# A nanobody against a Pseudonocardiaceae PH domain protein

The target was a PH domain-containing protein from Pseudonocardiaceae, possibly just one domain of it. The binding site spanned a helical stretch and a nearby loop leading into a strand.

Target sequence: MRPDLEQRLAVIPRRLRARHGDDARRLDLMLAPDERVRAVTAGPLLGQGNALVVVTDRRILGAGPGWTTSVPYGQLSGVVADRRLVLLSTVTIHAAGRVWALRSPRQAADEFVAAVRQAAGLASPV

Starting nanobody, numbered sequentially rather than by an antibody scheme: QVQLVESGGGLVQAGGSLRLSCAASGSISSDDIMGWYRQAPGKQRELVAAINSYGRTNYADSVKGRFTLSRDNAKNTVYLQMNSLKPEDTAVYYCNVPSRGGYWGQGTQVTVSS

Folding the sequences together gives this model.
Amino acid sequence: MRPDLEQRLAVIPRRLRARHGDDARRLDLMLAPDERVRAVTAGPLLGQGNALVVVTDRRILGAGPGWTTSVPYGQLSGVVADRRLVLLSTVTIHAAGRVWALRSPRQAADEFVAAVRQAAGLASPV
Amino acid sequence: QVQLVESGGGLVQAGGSLRLSCAASGSISSDDIMGWYRQAPGKQRELVAAINSYGRTNYADSVKGRFTLSRDNAKNTVYLQMNSLKPEDTAVYYCNVPSRGGYWGQGTQVTVSS
């Protein structure tokens, strides 16, 4: 597994890392040699089940059992994290006229949103 | 639309070998990953091996050194060479292309007798 992906996976809770081992292996195969991982988060994706989600310098990647998806930044119109509970946030991603909602550990969600905004050239959340 | 046709399953003695094939028909992107999952009775389906269009592979720890996944891009076919088979390798093996919501083969039974 690539060092940048492995390093970013280490910041999410151990149970989520273990659950998504197969997802991480498939996303590792999708990354171009010069593509860099900026952030990772994981949790329930509303309507889809548990997902691993990765921010790179080019796109947002998602994976779950038997599926993957790719969202280039050209399709992205917004990303925010809203606190729902003390330890969890909802990350909302607006892309291609769709809304994706992921529940995530708060720290990972905050880092994820910041990384998306920086990589995509979007303003910081206020 | 993608259709996946699997072959090569069967019954084999422990220590033996099998070679699984999966041919994909329809439109496959050059970004598409192909791979194999397996599901034993009472267990969750798990990734066995996956390969990208450039030939880079990833294996489950339980099969490293015994299984080899290769890909023929001209035929849109992947091959899983399974050597040194163990009874714990007994499962239904499914071919998978995960893009665009995910595509699965019907599965092929592999049974390893002791």

Every structure and binding outcome here was computed, and nothing was measured. Initially, the binder's CDR1 and CDR2 met the target helix around Asp28 and Leu29, while CDR3 lay along target Gly66 to Thr68. Each mutant was built on the best design so far, called the template. All substitutions are in the binder.

## The CDR3 strand contact and the CDR2 helix contact

Gly102→Thr replaced a CDR3 glycine that only grazed target Gly66 and Trp67. The predicted association deteriorated. The mutant could not be placed reliably, but the loop may have needed glycine's small size or backbone freedom.

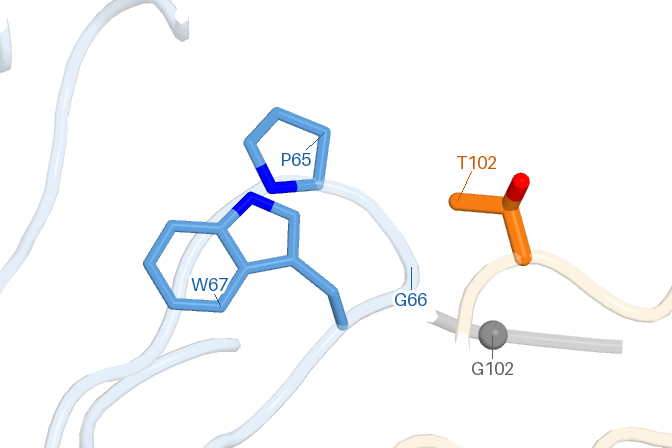
Gly102→Thr near target Pro65, Gly66 and Trp67, with the old side chain gray, the new one orange and target residues blue. The close-ups each come from a single predicted structure, whose polar contacts are dashed; the description keeps to bonds found in a majority of the models.

Next came Arg56→His/Asn58→Pro/Arg100→Ile. Arg56 had packed on target Asp28 and Leu29, salt-bridging Asp28 and hydrogen-bonding to its backbone. Asn58 had rested on target Arg25 and Leu29, and Arg100 had brushed Thr68. The short version: likely much worse binding. No dependable pose emerged. Histidine lacks arginine's reach and proline constrains the backbone, so several causes were plausible.

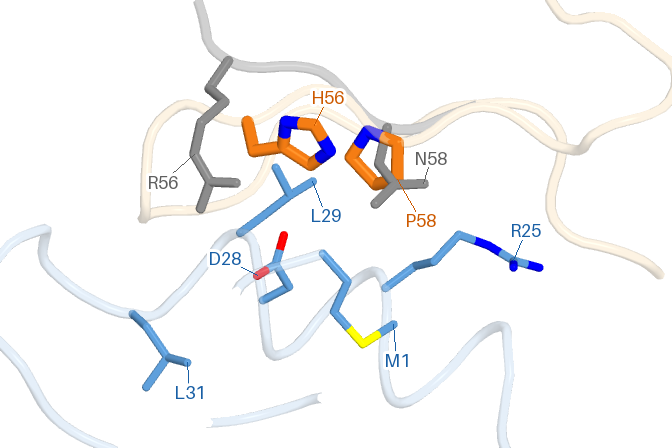
Arg56→His/Asn58→Pro overlaid on the template's pose, near target Arg25, Asp28 and Leu29.

In Pro98→Glu/Ser99→Asn, the proline had packed on target Trp67 and Thr68, with a backbone-to-backbone hydrogen bond to Thr68, which the serine scarcely touched. Against the template, predicted binding was judged worse. The pose was uncertain, and the two effects could not be separated.

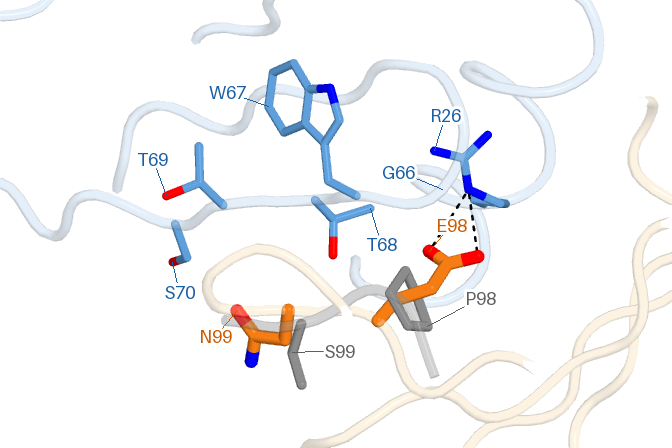
Pro98→Glu/Ser99→Asn near target Arg26, Trp67 and Thr68.

Asn52→Arg/Asn58→Phe replaced a hydrogen-bond partner of the target's Leu29 backbone and the residue lying on Arg25 and Leu29. This left a much weaker predicted binder. No convincing complex was found; the larger side chains may have crowded the helix.

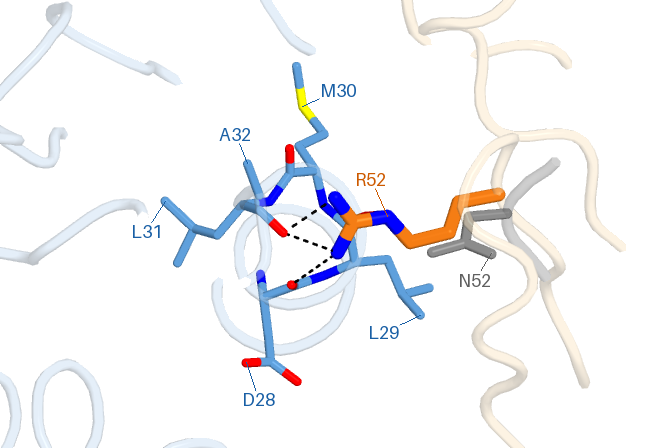
Asn52→Arg near target Asp28, Leu29 and Met30.

Asn52→Glu/Arg100→Ile changed the same Leu29 partner, plus the arginine skimming target Thr68. The modelled binder appeared to bind far less tightly. Its placement was unresolved, though glutamate could not have donated a hydrogen bond to a backbone carbonyl as asparagine can.

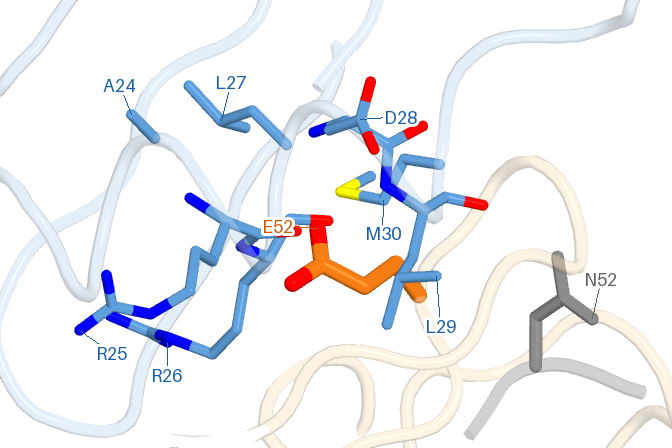
Asn52→Glu overlaid on the template's pose, near target Asp28, Leu29 and Met30.

Arg56→His/Asn58→Trp/Pro98→Ile altered the salt bridge to target Asp28, the packing on Arg25 and Leu29, and the contact with Trp67 and Thr68. The computed outcome was a steep decline in binding. With both patches changed and no trustworthy pose, no single substitution could be blamed.

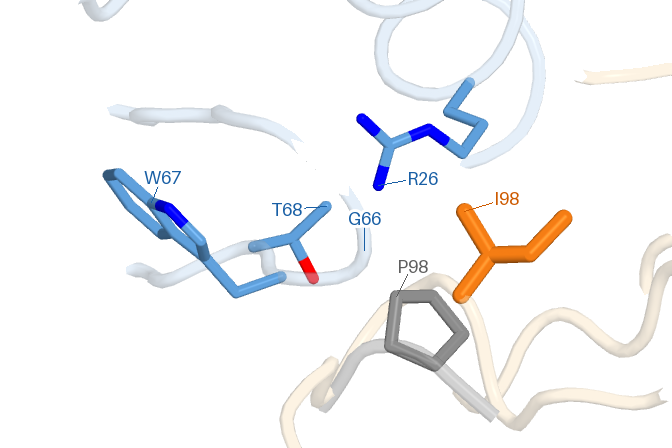
Pro98→Ile overlaid on the template's pose, near target Arg26, Trp67 and Thr68.

Gly102→Tyr returned to the glycine beside target Gly66 and Trp67. The predicted association deteriorated sharply. Again the pose was unsettled, but tyrosine faring worse than threonine suggested limited room.

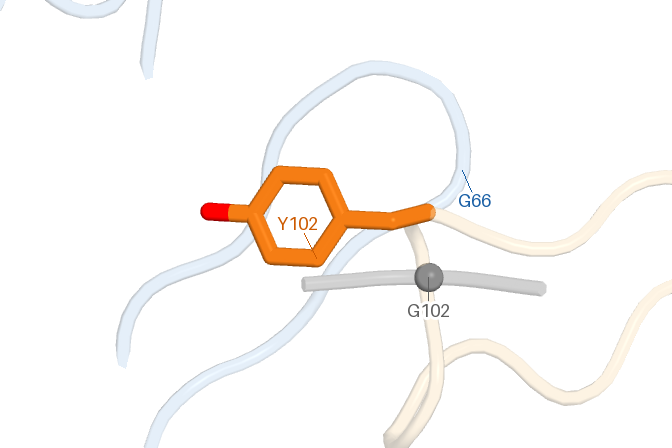
Gly102→Tyr overlaid on the template's pose, near target Gly66.

## Binder position 98, between helix and strand

Tyr59→Asp/Pro98→Leu replaced a tyrosine in light contact with target Arg25 and the proline on Trp67 and Thr68. In short, binding was likely worse. No firm model was available to explain why.

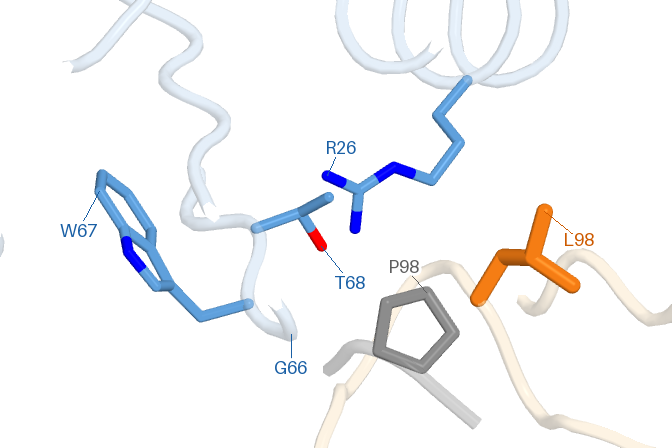
Pro98→Leu near target Arg26, Gly66, Trp67 and Thr68.

Pro98→Thr changed only that proline, the backbone partner of target Thr68. Its computed binding was judged worse than the template's. The docking was ambiguous; perhaps proline's rigidity was lost with nothing gained in return.

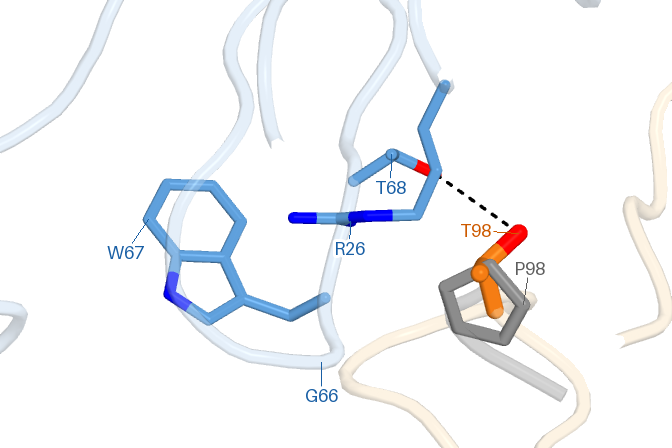
Pro98→Thr near target Arg26, Gly66, Trp67 and Thr68.

Pro98→Ile put a branched hydrocarbon in place of the ring on target Trp67 and Thr68. It left the nanobody a weaker binder in the prediction. Ile98 packed on target Arg26 instead, and the Thr68 backbone bond disappeared. Binder Tyr37 and Asn96 lost their hydrogen bonds to target Arg26 and Gly66, and binder Leu47 stopped packing on Asp22.

New contacts joined binder Leu47's backbone to target Arg25 and binder Tyr54 to target Pro33, while binder Arg56 came near the like-charged target Arg2. The nanobody had apparently shifted into a poorer fit.

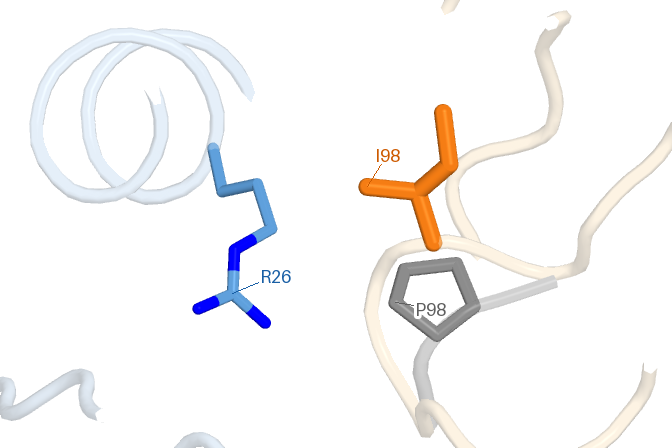
Pro98→Ile near target Arg26, with the old binder overlaid on the new pose.

Pro98→Phe brought an aromatic ring to the same Trp67 and Thr68 contact. The binder was predicted to bind much less tightly. No pose was credible, but a rigid, uncharged ring may have fitted badly beside target Arg26.

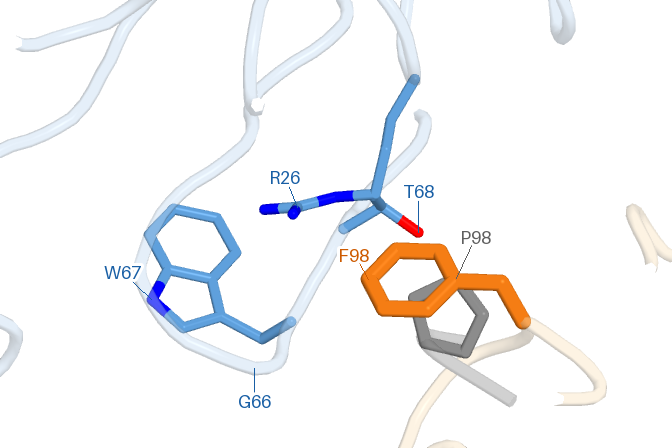
Pro98→Phe near target Arg26, Gly66, Trp67 and Thr68.

## Around target Arg25, Arg26 and Leu29

In Asp31→Thr/Asn58→Val, the CDR1 aspartate had no consistent target contact, while the asparagine lay on target Arg25 and Leu29. The predicted outcome was an improvement, and this became the template. Val58 kept both contacts, Thr31 made no lasting ones, and binder Leu47 gained packing on target Arg26.

Compact, hydrophobic valine plausibly suited the leucine and the aliphatic stem of Arg25, where proline or an aromatic ring may not have fitted. An indirect contribution from Thr31 remained possible.

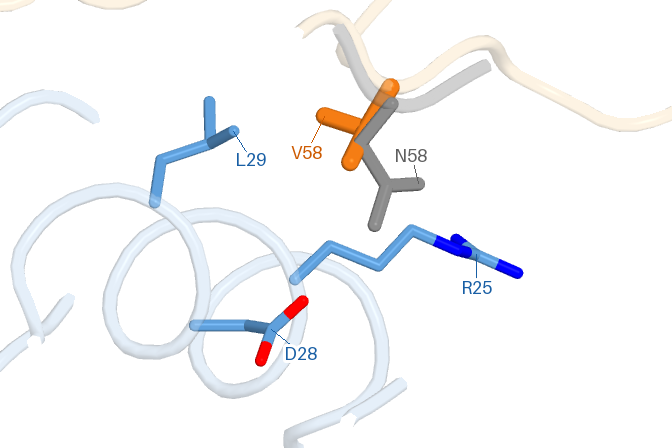
Asn58→Val near target Arg25, Asp28 and Leu29.

Pro98→Met/Ser99→Asn/Gly102→Gln replaced the proline on target Trp67 and Thr68 and two residues with only glancing contacts along Gly66 to Thr68. The modelled association deteriorated greatly. No clear pose resulted, although the outcome was consistent with earlier trouble from replacing Gly102.

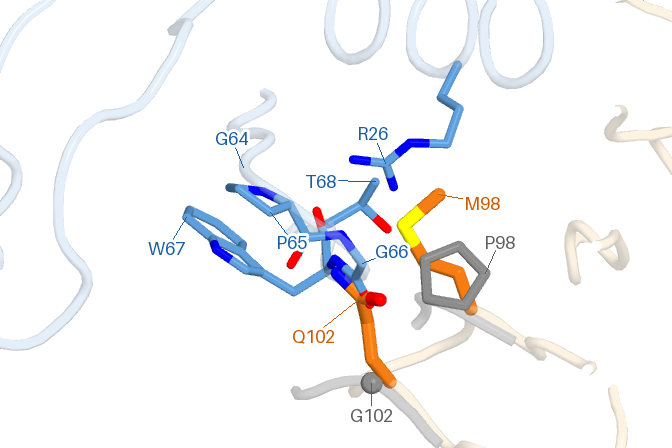
Pro98→Met/Gly102→Gln overlaid on the template's pose, near target Arg26, Gly66 and Trp67.

Pro98→Glu was then tried alone, replacing the proline packed on target Trp67 and bonded to the Thr68 backbone. The short version: likely better binding, so it was carried forward. Glu98 kept those contacts, added packing on target Gly66 and Arg26, and formed a salt bridge with Arg26. Binder Ala50 also packed on that arginine.

Charge pairing probably supplied what the neutral replacements could not. The earlier Glu98 mutant had included Ser99→Asn and lacked Thr31 and Val58, and either difference could have accounted for its poorer result.

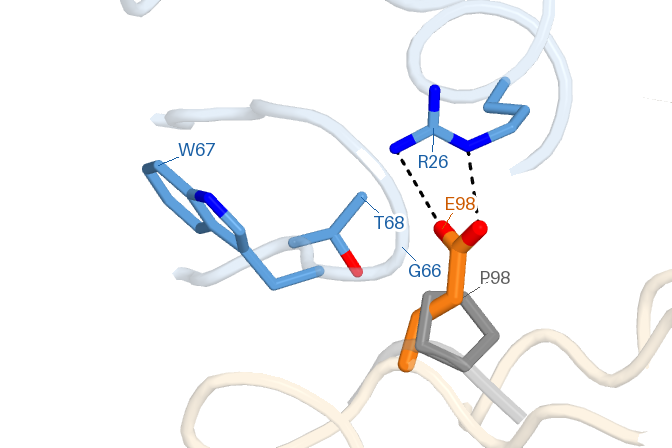
Pro98→Glu near target Arg26, Gly66, Trp67 and Thr68.

## The CDR3 tip

In Tyr54→Gly/Arg100→Tyr/Gly101→Glu, the CDR2 tyrosine had no persistent target contact, the arginine grazed target Thr68, and the glycine grazed Trp67 and Thr68. Predicted binding was judged better, and all three substitutions entered the template.

Binder Tyr100 packed on target Gln48, Thr69, Arg98 and Trp100, and its backbone hydrogen-bonded to Gln48 and to the Thr68 backbone. Binder Ser99 gained a backbone bond to Thr68 as Glu98 lost its own. Gly54 and Glu101 made no steady contacts, so the tyrosine's new packing was the likeliest explanation, though it was not tested alone.

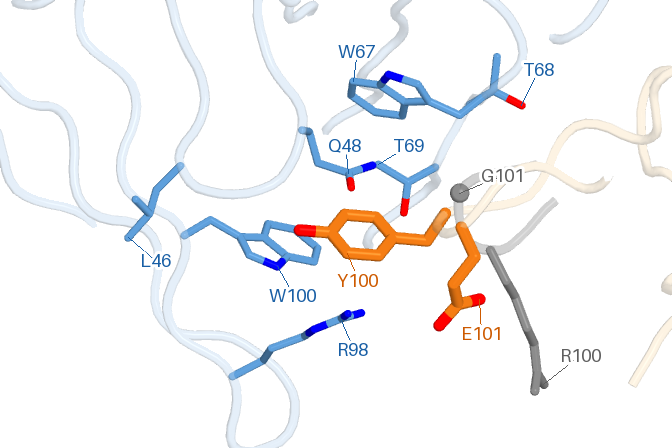
Arg100→Tyr/Gly101→Glu near target Gln48, Thr68, Thr69, Arg98 and Trp100.

Ser99→Gly/Tyr100→Arg changed both residues bonded to the target's Thr68 backbone, including the ring on the Gln48 and Trp100 patch. This left a weaker predicted binder, and the template stayed. Gly99 only brushed target Trp67 and Thr68, while Arg100 lost the tyrosine's contacts and sat near target Arg98. Lost packing, charge repulsion and a looser backbone could all have contributed.

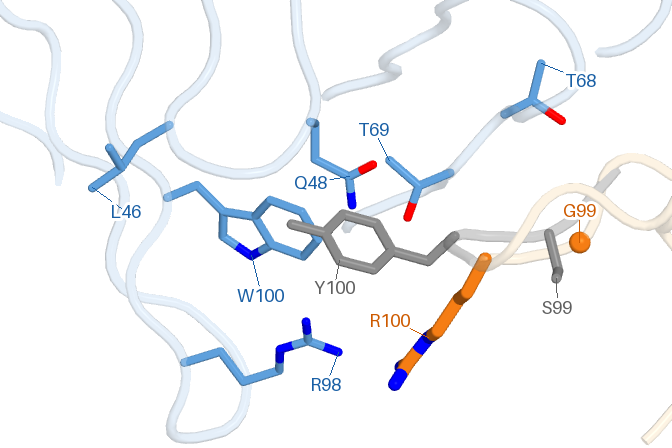
Ser99→Gly/Tyr100→Arg near target Gln48, Thr68, Arg98 and Trp100.

## What this target wants from a binder

The best design carried Asp31→Thr/Tyr54→Gly/Asn58→Val/Pro98→Glu/Arg100→Tyr/Gly101→Glu. It was predicted to bind far better than the starting nanobody, with moderate confidence in the modelled interface.

Final sequence: QVQLVESGGGLVQAGGSLRLSCAASGSISSTDIMGWYRQAPGKQRELVAAINSGGRTVYADSVKGRFTLSRDNAKNTVYLQMNSLKPEDTAVYYCNVESYEGYWGQGTQVTVSS

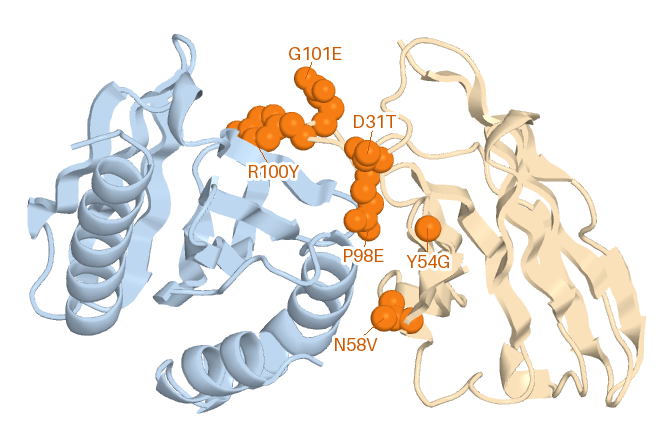
The final complex, with the target pale blue, the binder pale orange and side chains that differ from the start shown as orange spheres.

On the helix, the predictions favored compact hydrophobic packing from binder Ile33 and Val58 around target Leu29, with Asn52 bonding to its backbone and Arg56 pairing with target Asp28. Target Arg26 was best served by an acidic side chain at binder position 98, a hydrogen bond from Tyr37, and packing from Leu47 and Ala50.

Along the loop and strand, they favored binder Tyr37, Asn96 and Trp104 against target Gly66, and backbone pairing from Ser99 and Tyr100 to target Thr68. An aromatic ring at binder position 100 appeared to suit the patch formed by target Gln48, Thr69, Arg98 and Trp100.

The predictions argued against replacing binder Gly102 and against the neutral substitutes tried for Pro98. With less certainty, because these came only in combinations, they also disfavored changing Asn52, Arg56 or Ser99, putting proline or a large ring at position 58, and placing a positive charge at position 100 beside target Arg98.